User: The starting design is a 71-residue minibinder: MFFDEARMEIYFELMSHLPRDESQELAREVRARIRQLREELRRAGGEERENLRARLEFLERMYRVFERNLQ
Its target is bacterial ribosomal RNA large subunit methyltransferase H: MAFGYRLLWIGRRARDPLLESAGDYATRLARYAPLERAMIRDSDKAGEGHALLEKLRAGDHIVCLDERGKTPTTVELSHCITGWMKNQRAVVFVIGGADGLHDDVKARARETISLSRFTLPHRLAQVVLLEQLYRAHTLLKGEKYHRA

The predicted pose of the binder on its target:
């Protein structure tokens, strides 16, 4: 499998203004690496977990978003990206709903990261993730998005 | 972990343009987390207490953005 991003998130409906902002960053990120995005309709935690597990493939490098995860800096994230590219695997980010991710999904994760030391509303997570990935890629290419 | 002022301004600007109903929903989530952190702060000491204060300060700033959108 070749390197690329897949983003799976639990959401309500397609008409979410935060998803439009996420789309802008997704377009920017796609210039650096392939990117696929898929929403799974919210339900209860167990149903969300089952649906997420059905979308995961063998060999996926699964990264769960959880506020208890590691909180990389942009530089550290760029180093993660370098390692992911070297492994030649799809990197699949999984964003849970308001109640978080089922333990079975977390058990499949290769890594767990947090987008910030601070607590973020779950609906903001996709925008922040895509923005941070875009920033990390600009750093890898020597293109400055913002100053450290 | 690091605190990036430019990154925060991007997030706050995105939130400041949300429709009112979206702002109300996020504001409720943020208020619930503020209440939770305040309870934890009452029981915390030492370094944990300082970390909780920083998290609370951040959420209170975020809530101010939503308050403007609710007006």
């Amino acid at each position: 499998m070749a390197f690329g991003y897949r983003l799976l998130w639990i959401g309500r409906r397609a008409r979410d203004p935060l998803l439009e902002s996420a789309g802008d960053y997704a377009t920017r990120l796609a210039r650096y690496a392939p990117l696929e995005r898929a929403m799974i309709r919210d339900s209860d935690k167990a149903g969300e977990g089952h649906a997420l597990l059905e979308k995961l493939r063998a060999g996926d490098h699964i990264v769960c978003l959880d506020e208890r995860g590691k909180t990389p800096t942009t530089v550290e994230l760029s180093h993660c990206i370098t390692g992911w590219m070297k492994n030649q695997r799809a990197v699949v980010f999984v964003i849970g709903g308001a109640d978080g991710l089922h333990d079975d999904v977390k058990a499949r994760a290769r890594e767990t990261i947090s987008l910030s030391r601070f607590t973020l509303p779950h609906r903001l997570a996709q925008v922040v993730l895509l923005e941070q990935l875009y920033r990390a890629h600009t750093l890898l290419k020597g293109e400055k998005y913002h100053r450290a | 972990m690091f605190f990036d002022e430019a990154r925060m301004e991007i997030y706050f600007e995105l939130m400041s343009h949300l429709p009112r109903d979206e702002s109300q929903e996020l504001a409720r989530e943020v208020r619930a987390r503020i209440r939770q952190l305040r309870e934890e702060l009452r029981r915390a000491g030492g370094e944990e207490r300082e970390n909780l204060r920083a998290r609370l300060e951040f959420l209170e700033r975020m809530y101010r953005v939503f308050e403007r959108n609710l007006q």
How does the design sit on it?

Expert: The three-helix binder has no reliable placement on the target. All structures and binding outcomes here are predicted, not measured. Each mutant is made from and compared with the template, meaning the best design so far.

User: How does E29A, in binder helix 2, rank against the starting template?

Expert: E29 has no partner that can be assigned, and the mutant is predicted to rank level. It also lacks a settled position, so there is no interface to interpret.

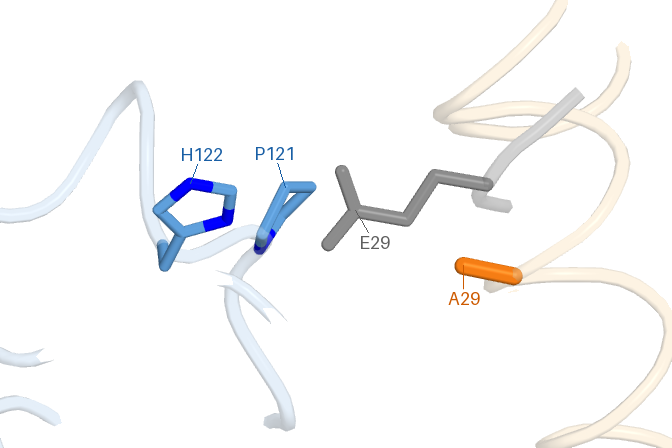
E29A near target P121 and H122, with the old side chain gray, the new one orange and target residues blue. These views use one predicted model apiece and draw its polar contacts as dashes; the text counts only contacts that most of the models share.

User: Is binding preserved, improved or reduced following D21E, also in helix 2?

Expert: D21 likewise has no defined partner. Predicted binding is improved, and this mutant becomes the template. The binder now takes a definite position, but the longer glutamate makes no consistent target contact, so contacts don't explain the gain.

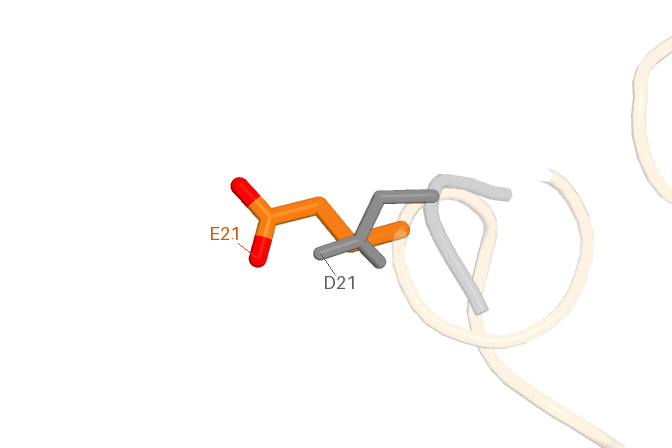
D21E, with no target residue close enough to draw.

User: Is M8Y, in helix 1, a gain, a loss or neutral?

Expert: M8 rests against target F118. The prediction is neutral, and the template stays. Tyrosine also meets F118, suggesting that either side chain can cover that ring. Binder R7 loses its salt bridge to target E131.

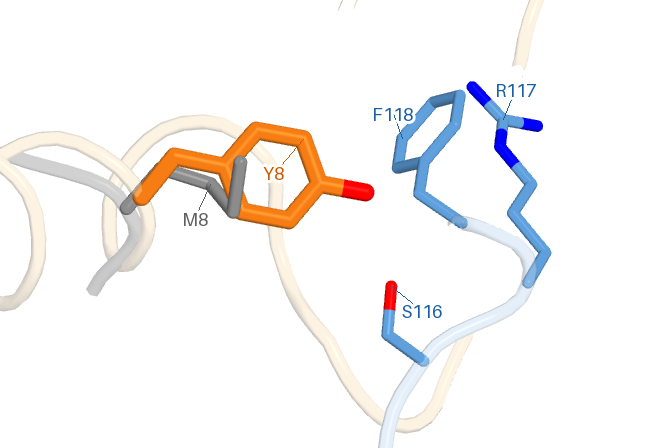
M8Y beside target S116, R117 and F118.

User: If R7K were made in helix 1, would binding suffer?

Expert: R7 hydrogen-bonds to target T74 and Q132, pairs with E131 and lies against the like-charged R135. Binding is expected to hold steady, so R7 stays. Lysine only leans on Q132, while binder E21 gains a salt bridge to target R13, possibly offsetting the lost bonds.

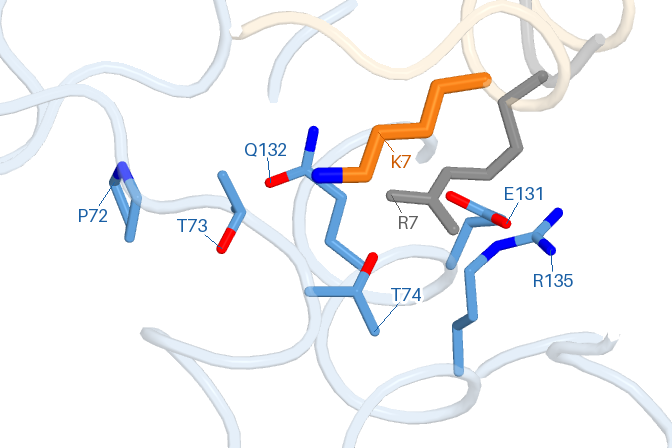
R7K among target T74, E131, Q132 and R135.

User: Where does I10T, in the same helix, rank?

Expert: I10 grazes target Y25 and Y145. The mutant is modelled as level with the template and isn't kept. Threonine brushes target Y25 and R147; such marginal contact probably makes polarity matter little.

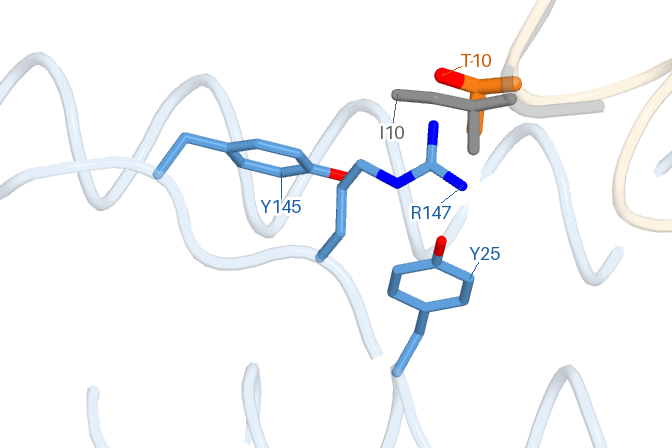
I10T near target Y25, Y145 and R147.

User: Does F2L+M62V preserve, improve or reduce binding?

Expert: F2, in the opening loop, skims target P72, and M62 in helix 3 lies against target P121 and L124. Predicted binding is preserved, leaving the template unchanged. L2 makes backbone hydrogen bonds to target P72 and Q132, while the shorter V62 hardly reaches P121. Gains and losses may cancel.

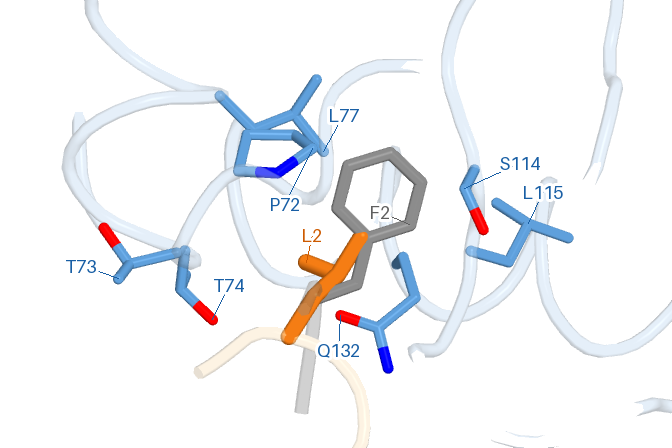
F2L with target P72, L115 and Q132.

User: How would you label M8Y+R55D+L59N: gain, loss or neutral?

Expert: M8 and helix 3's R55 both touch target F118, and L59, a turn further along, meets target T119. This is a large predicted gain and the new template.

Y8 lies on F118 and hydrogen-bonds to target S116. D55 touches F118 and bonds to both the side chain and backbone of T119, and N59 also bonds to that backbone. Short polar side chains plausibly satisfy this target loop's exposed polar groups. M8Y alone is neutral, which points toward the helix 3 pair or the combination, without singling out one change.

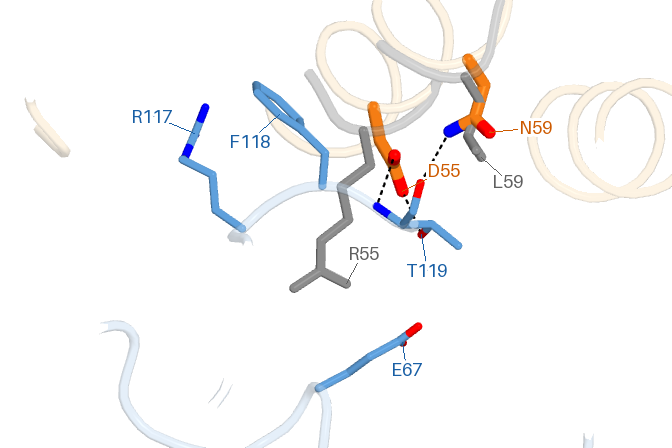
R55D+L59N beside target R117, F118 and T119.

User: Would F2L alone hurt this template?

Expert: F2 now rests on target T73. No, computed binding holds steady, and the change isn't adopted. Leucine has no lasting contact, so the T73 contact looks dispensable.

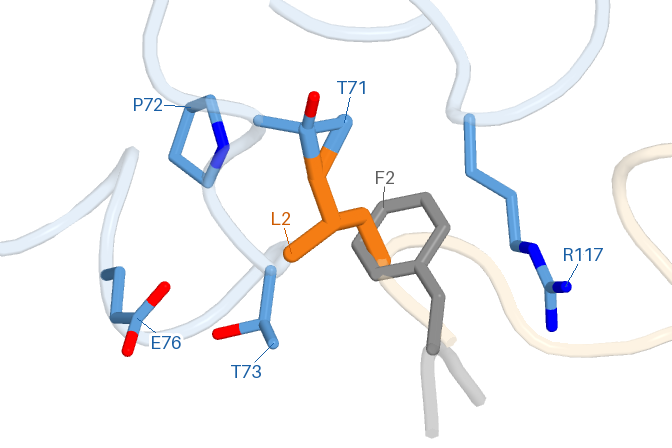
F2L near target P72 and T73.

User: How does F2P+R7G rank against the template?

Expert: F2 touches target T73, while R7 bonds to target T74 and meets Q132 near the positive R135. The predicted rank is level, so the template stands. Proline finds no regular partner and glycine only brushes R135. Neither original side chain seems essential.

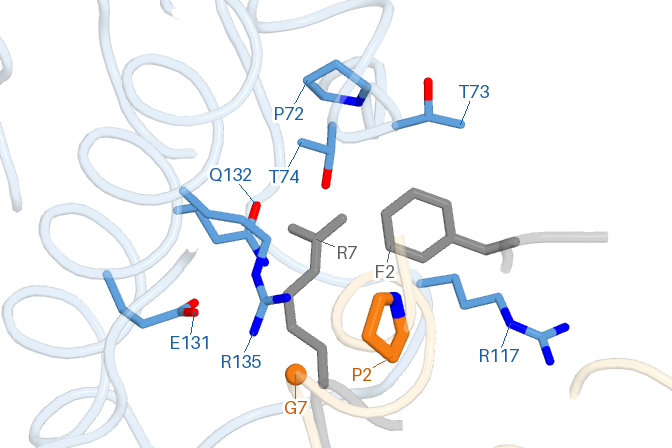
F2P+R7G near target T73, T74, Q132 and R135.

User: Is binding preserved, improved or reduced following N59T?

Expert: N59 hydrogen-bonds to the backbone of target T119. Predicted binding is greatly reduced, so asparagine stays. Threonine makes no stable contact, and binder D55 also loses its bond to the T119 side chain. The shorter, branched threonine probably cannot reach where the amide does, unsettling the neighbouring bond too.

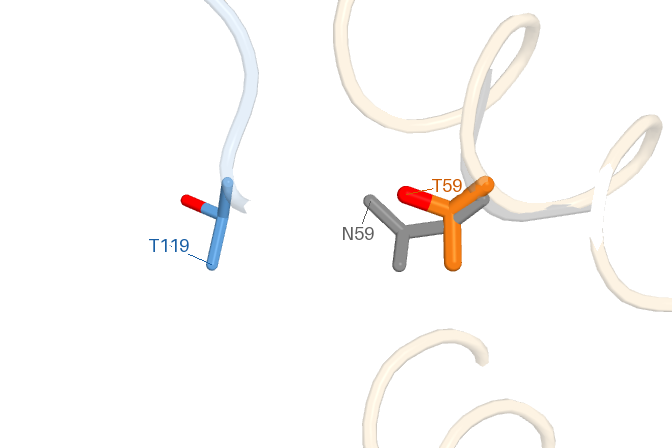
N59T beside target T119.

User: Gain, loss or neutral for P19A+V30G+F58M?

Expert: P19, in the loop after helix 1, touches target P17. V30 in helix 2 grazes target P121, and F58 in helix 3 nestles against target F118 and L120. The prediction is a large loss, and the mutant is dropped. The binder no longer has a dependable placement. Lost aromatic packing, a looser loop or a helix weakened by glycine could each contribute.

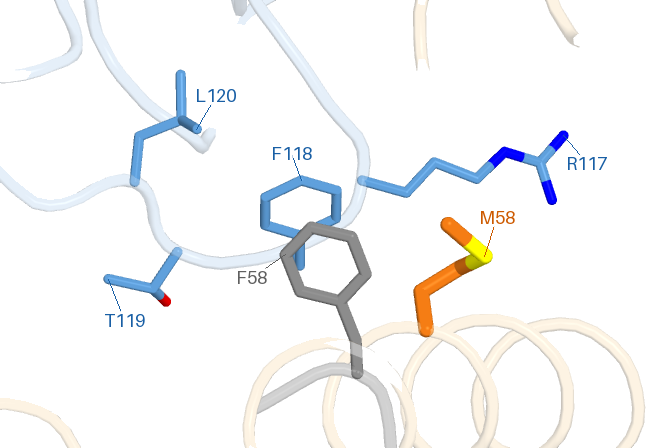
F58M near target F118, T119 and L120.

User: If L14I were made in helix 1, would binding suffer?

Expert: L14 sits against target S21. No, binding is actually predicted to improve, and I14 joins the template. Isoleucine touches the same serine. Its different branching may fit better, but the contacts show no clear cause.

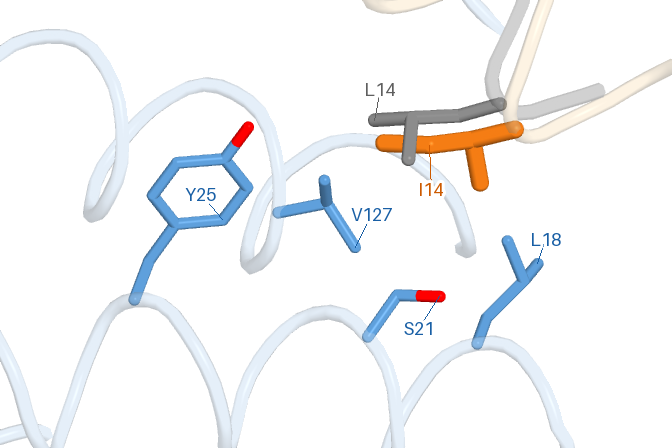
L14I among target L18, S21, Y25 and V127.

User: Where does H17K, late in helix 1, rank?

Expert: H17 has no persistent target partner. The mutant ranks level in the prediction and is set aside. Lysine finds no partner either, so the added charge probably lies outside the interface.

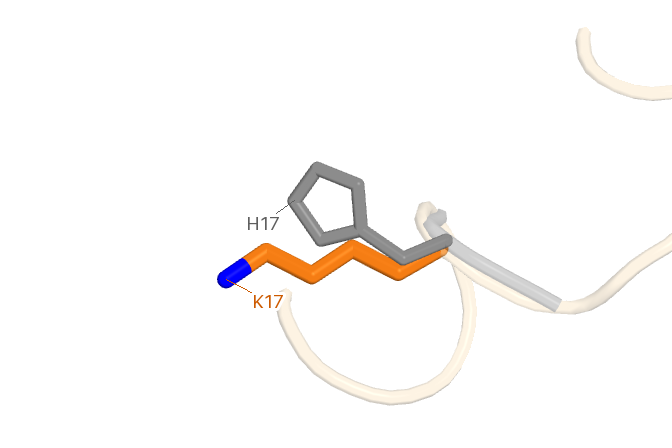
H17K, with no target residue near enough to show.

User: Does F3K, in the opening loop, preserve, improve or reduce binding?

Expert: F3 leans on target Q132. Modelled binding is preserved, and the template stays. Lysine gives up that contact, and binder R7 and I14 lose their packing on target R135 and S21, respectively. These contacts appear to carry little weight.

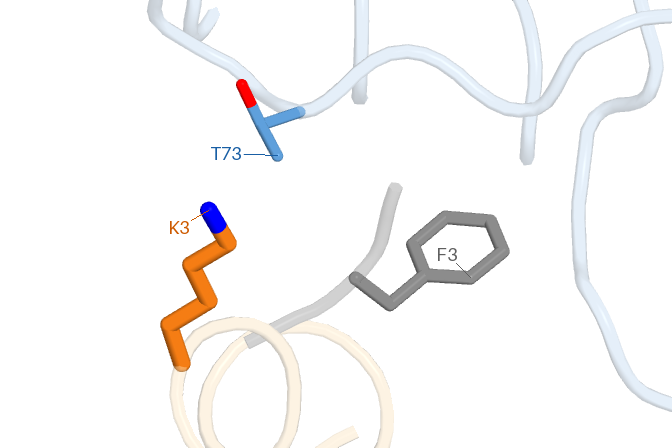
F3K near target T73, with the old binder laid onto the new pose.

User: What label fits R7Y+A54M+F58H: gain, loss or neutral?

Expert: R7 lies against target R135, A54 in helix 3 skims target R117 and F118, and F58 presses on target F118 and L120. It is a large computed loss, so none is kept. No trustworthy binding position remains. Polar histidine may suit the hydrophobic patch poorly, or methionine may crowd the loop, but the three effects can't be separated.

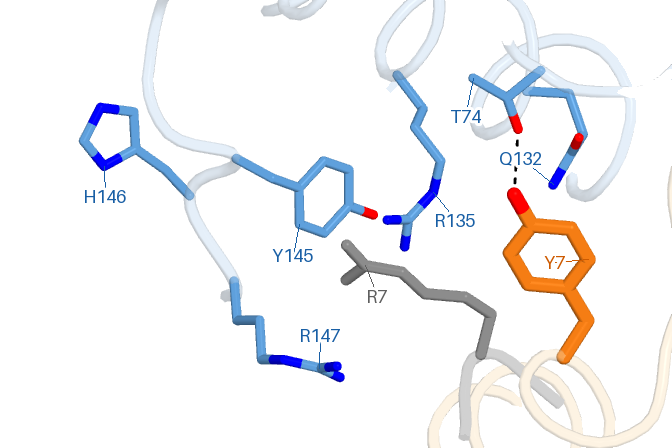
R7Y near target T74, Q132, R135 and Y145.

User: Would binding suffer with A54Y by itself?

Expert: A54 only just reaches target R117 and F118. Yes, binding is expected to suffer, and alanine stays. Tyrosine settles against R117, while binder Y11 loses its hydrogen bond and packing with target E131. The bulky ring may shift the binder, costing more than the new contacts return.

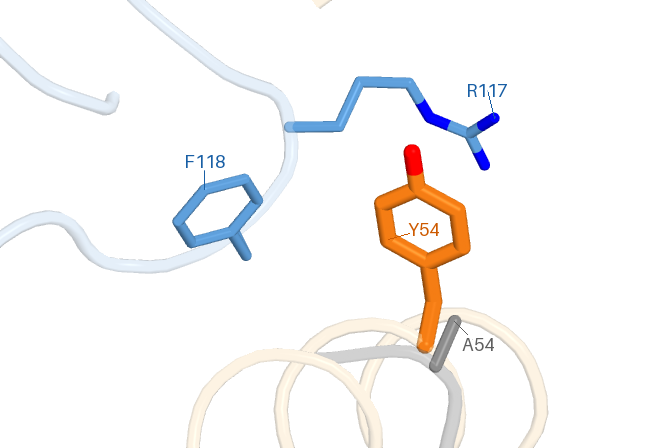
A54Y beside target R117 and F118.

User: How does Y11S+L26M+R33Q rank?

Expert: Y11 in helix 1 covers target V128 and E131 and hydrogen-bonds to E131 and Q132. In helix 2, L26 meets target P121 and R123, and R33 meets target T119. The mutant is predicted to rank below the template, which stays.

S11 still bonds to E131 but loses the ring's packing and the Q132 bond. M26 touches target P121 and L124, and Q33 still touches T119. Losing the ring is a plausible cause, though it isn't isolated.

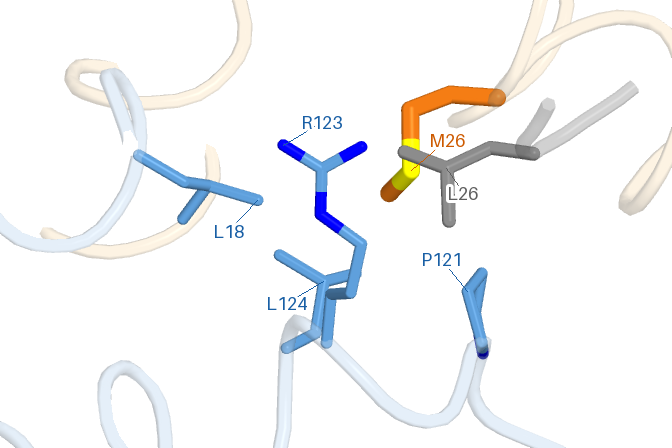
L26M among target L18, P121, R123 and L124.

User: Is binding preserved, improved or reduced following M1N+R7K?

Expert: M1, at the binder's tip, brushes target T73, and R7 sits against the like-charged target R135. Predicted binding is improved, making this the template. N1 has no regular partner, and K7 still touches R135. Lysine may ease the repulsion, but it is also positive, and R7K alone is neutral on an earlier template, so neither change earns sole credit.

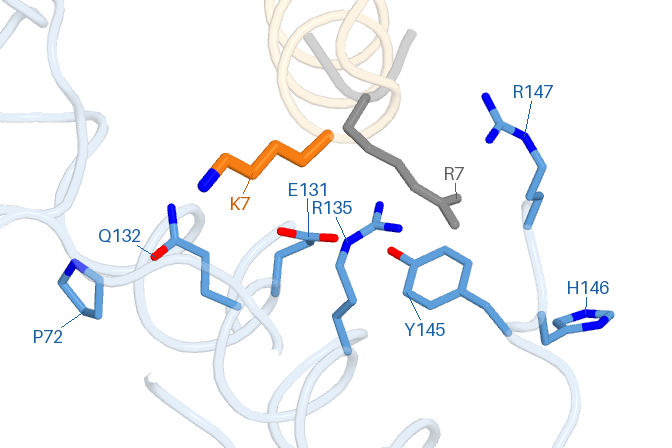
R7K near target E131, Q132, R135 and Y145.

User: Is R43T, in helix 2, a gain, a loss or neutral?

Expert: R43 makes no sustained target contact. The prediction is neutral, and the template stands. Threonine also stays clear of the target, which probably explains the tolerance. Binder R33 gains a hydrogen bond to target T119 without evident benefit.

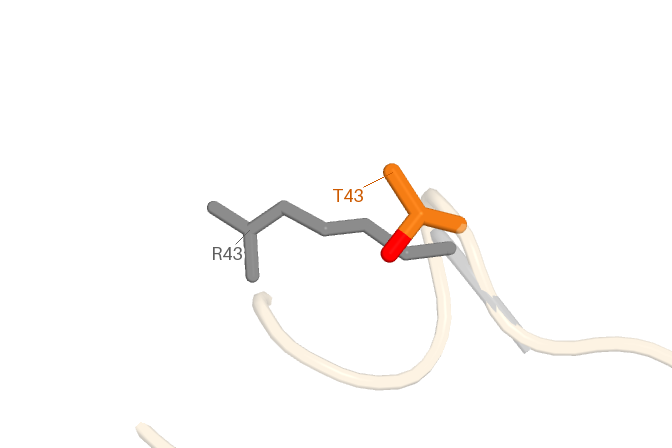
R43T, with no target residue within drawing range.

User: Which design is best overall?

Expert: The one carrying M1N+R7K+M8Y+L14I+D21E+R55D+L59N, which has a confidently modelled interface and is predicted to bind far better than the start: NFFDEAKYEIYFEIMSHLPREESQELAREVRARIRQLREELRRAGGEERENLRADLEFNERMYRVFERNLQ

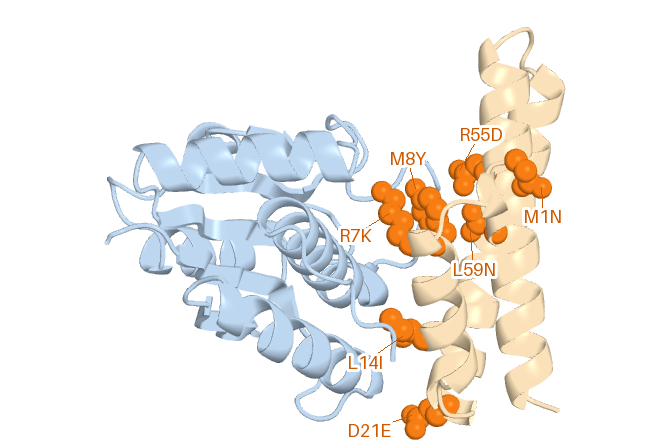
The whole final complex, with the target pale blue, the binder pale orange and side chains that differ from the start as orange spheres.

User: What does this target want from a binder?

Expert: The predictions favor a mixed polar and hydrophobic grip on the target loop from S116 to P121. Binder D55 and N59 supply short hydrogen-bonding side chains for target T119, with the clearest evidence for asparagine at 59. Aromatic binder residues Y8 and F58 cover target F118, although methionine also serves at 8 on an early template, and F58 is only ever replaced alongside other changes.

Against the target's helices, the favored design uses Y11 to combine packing on target V128 with bonds to E131 and Q132. Hydrophobic binder residues M15, L26 and M62 cover the patch around target P121 and L124, and acidic binder E25 pairs with target R13 and R123. The predictions also prefer binder I14 and E21, for reasons the contacts leave open.

Binder positions 2, 3, 17 and 43 tolerate the changes tried. The predictions argue against threonine at 59 and a bulky residue at 54 and, less certainly, against giving up F58 or Y11.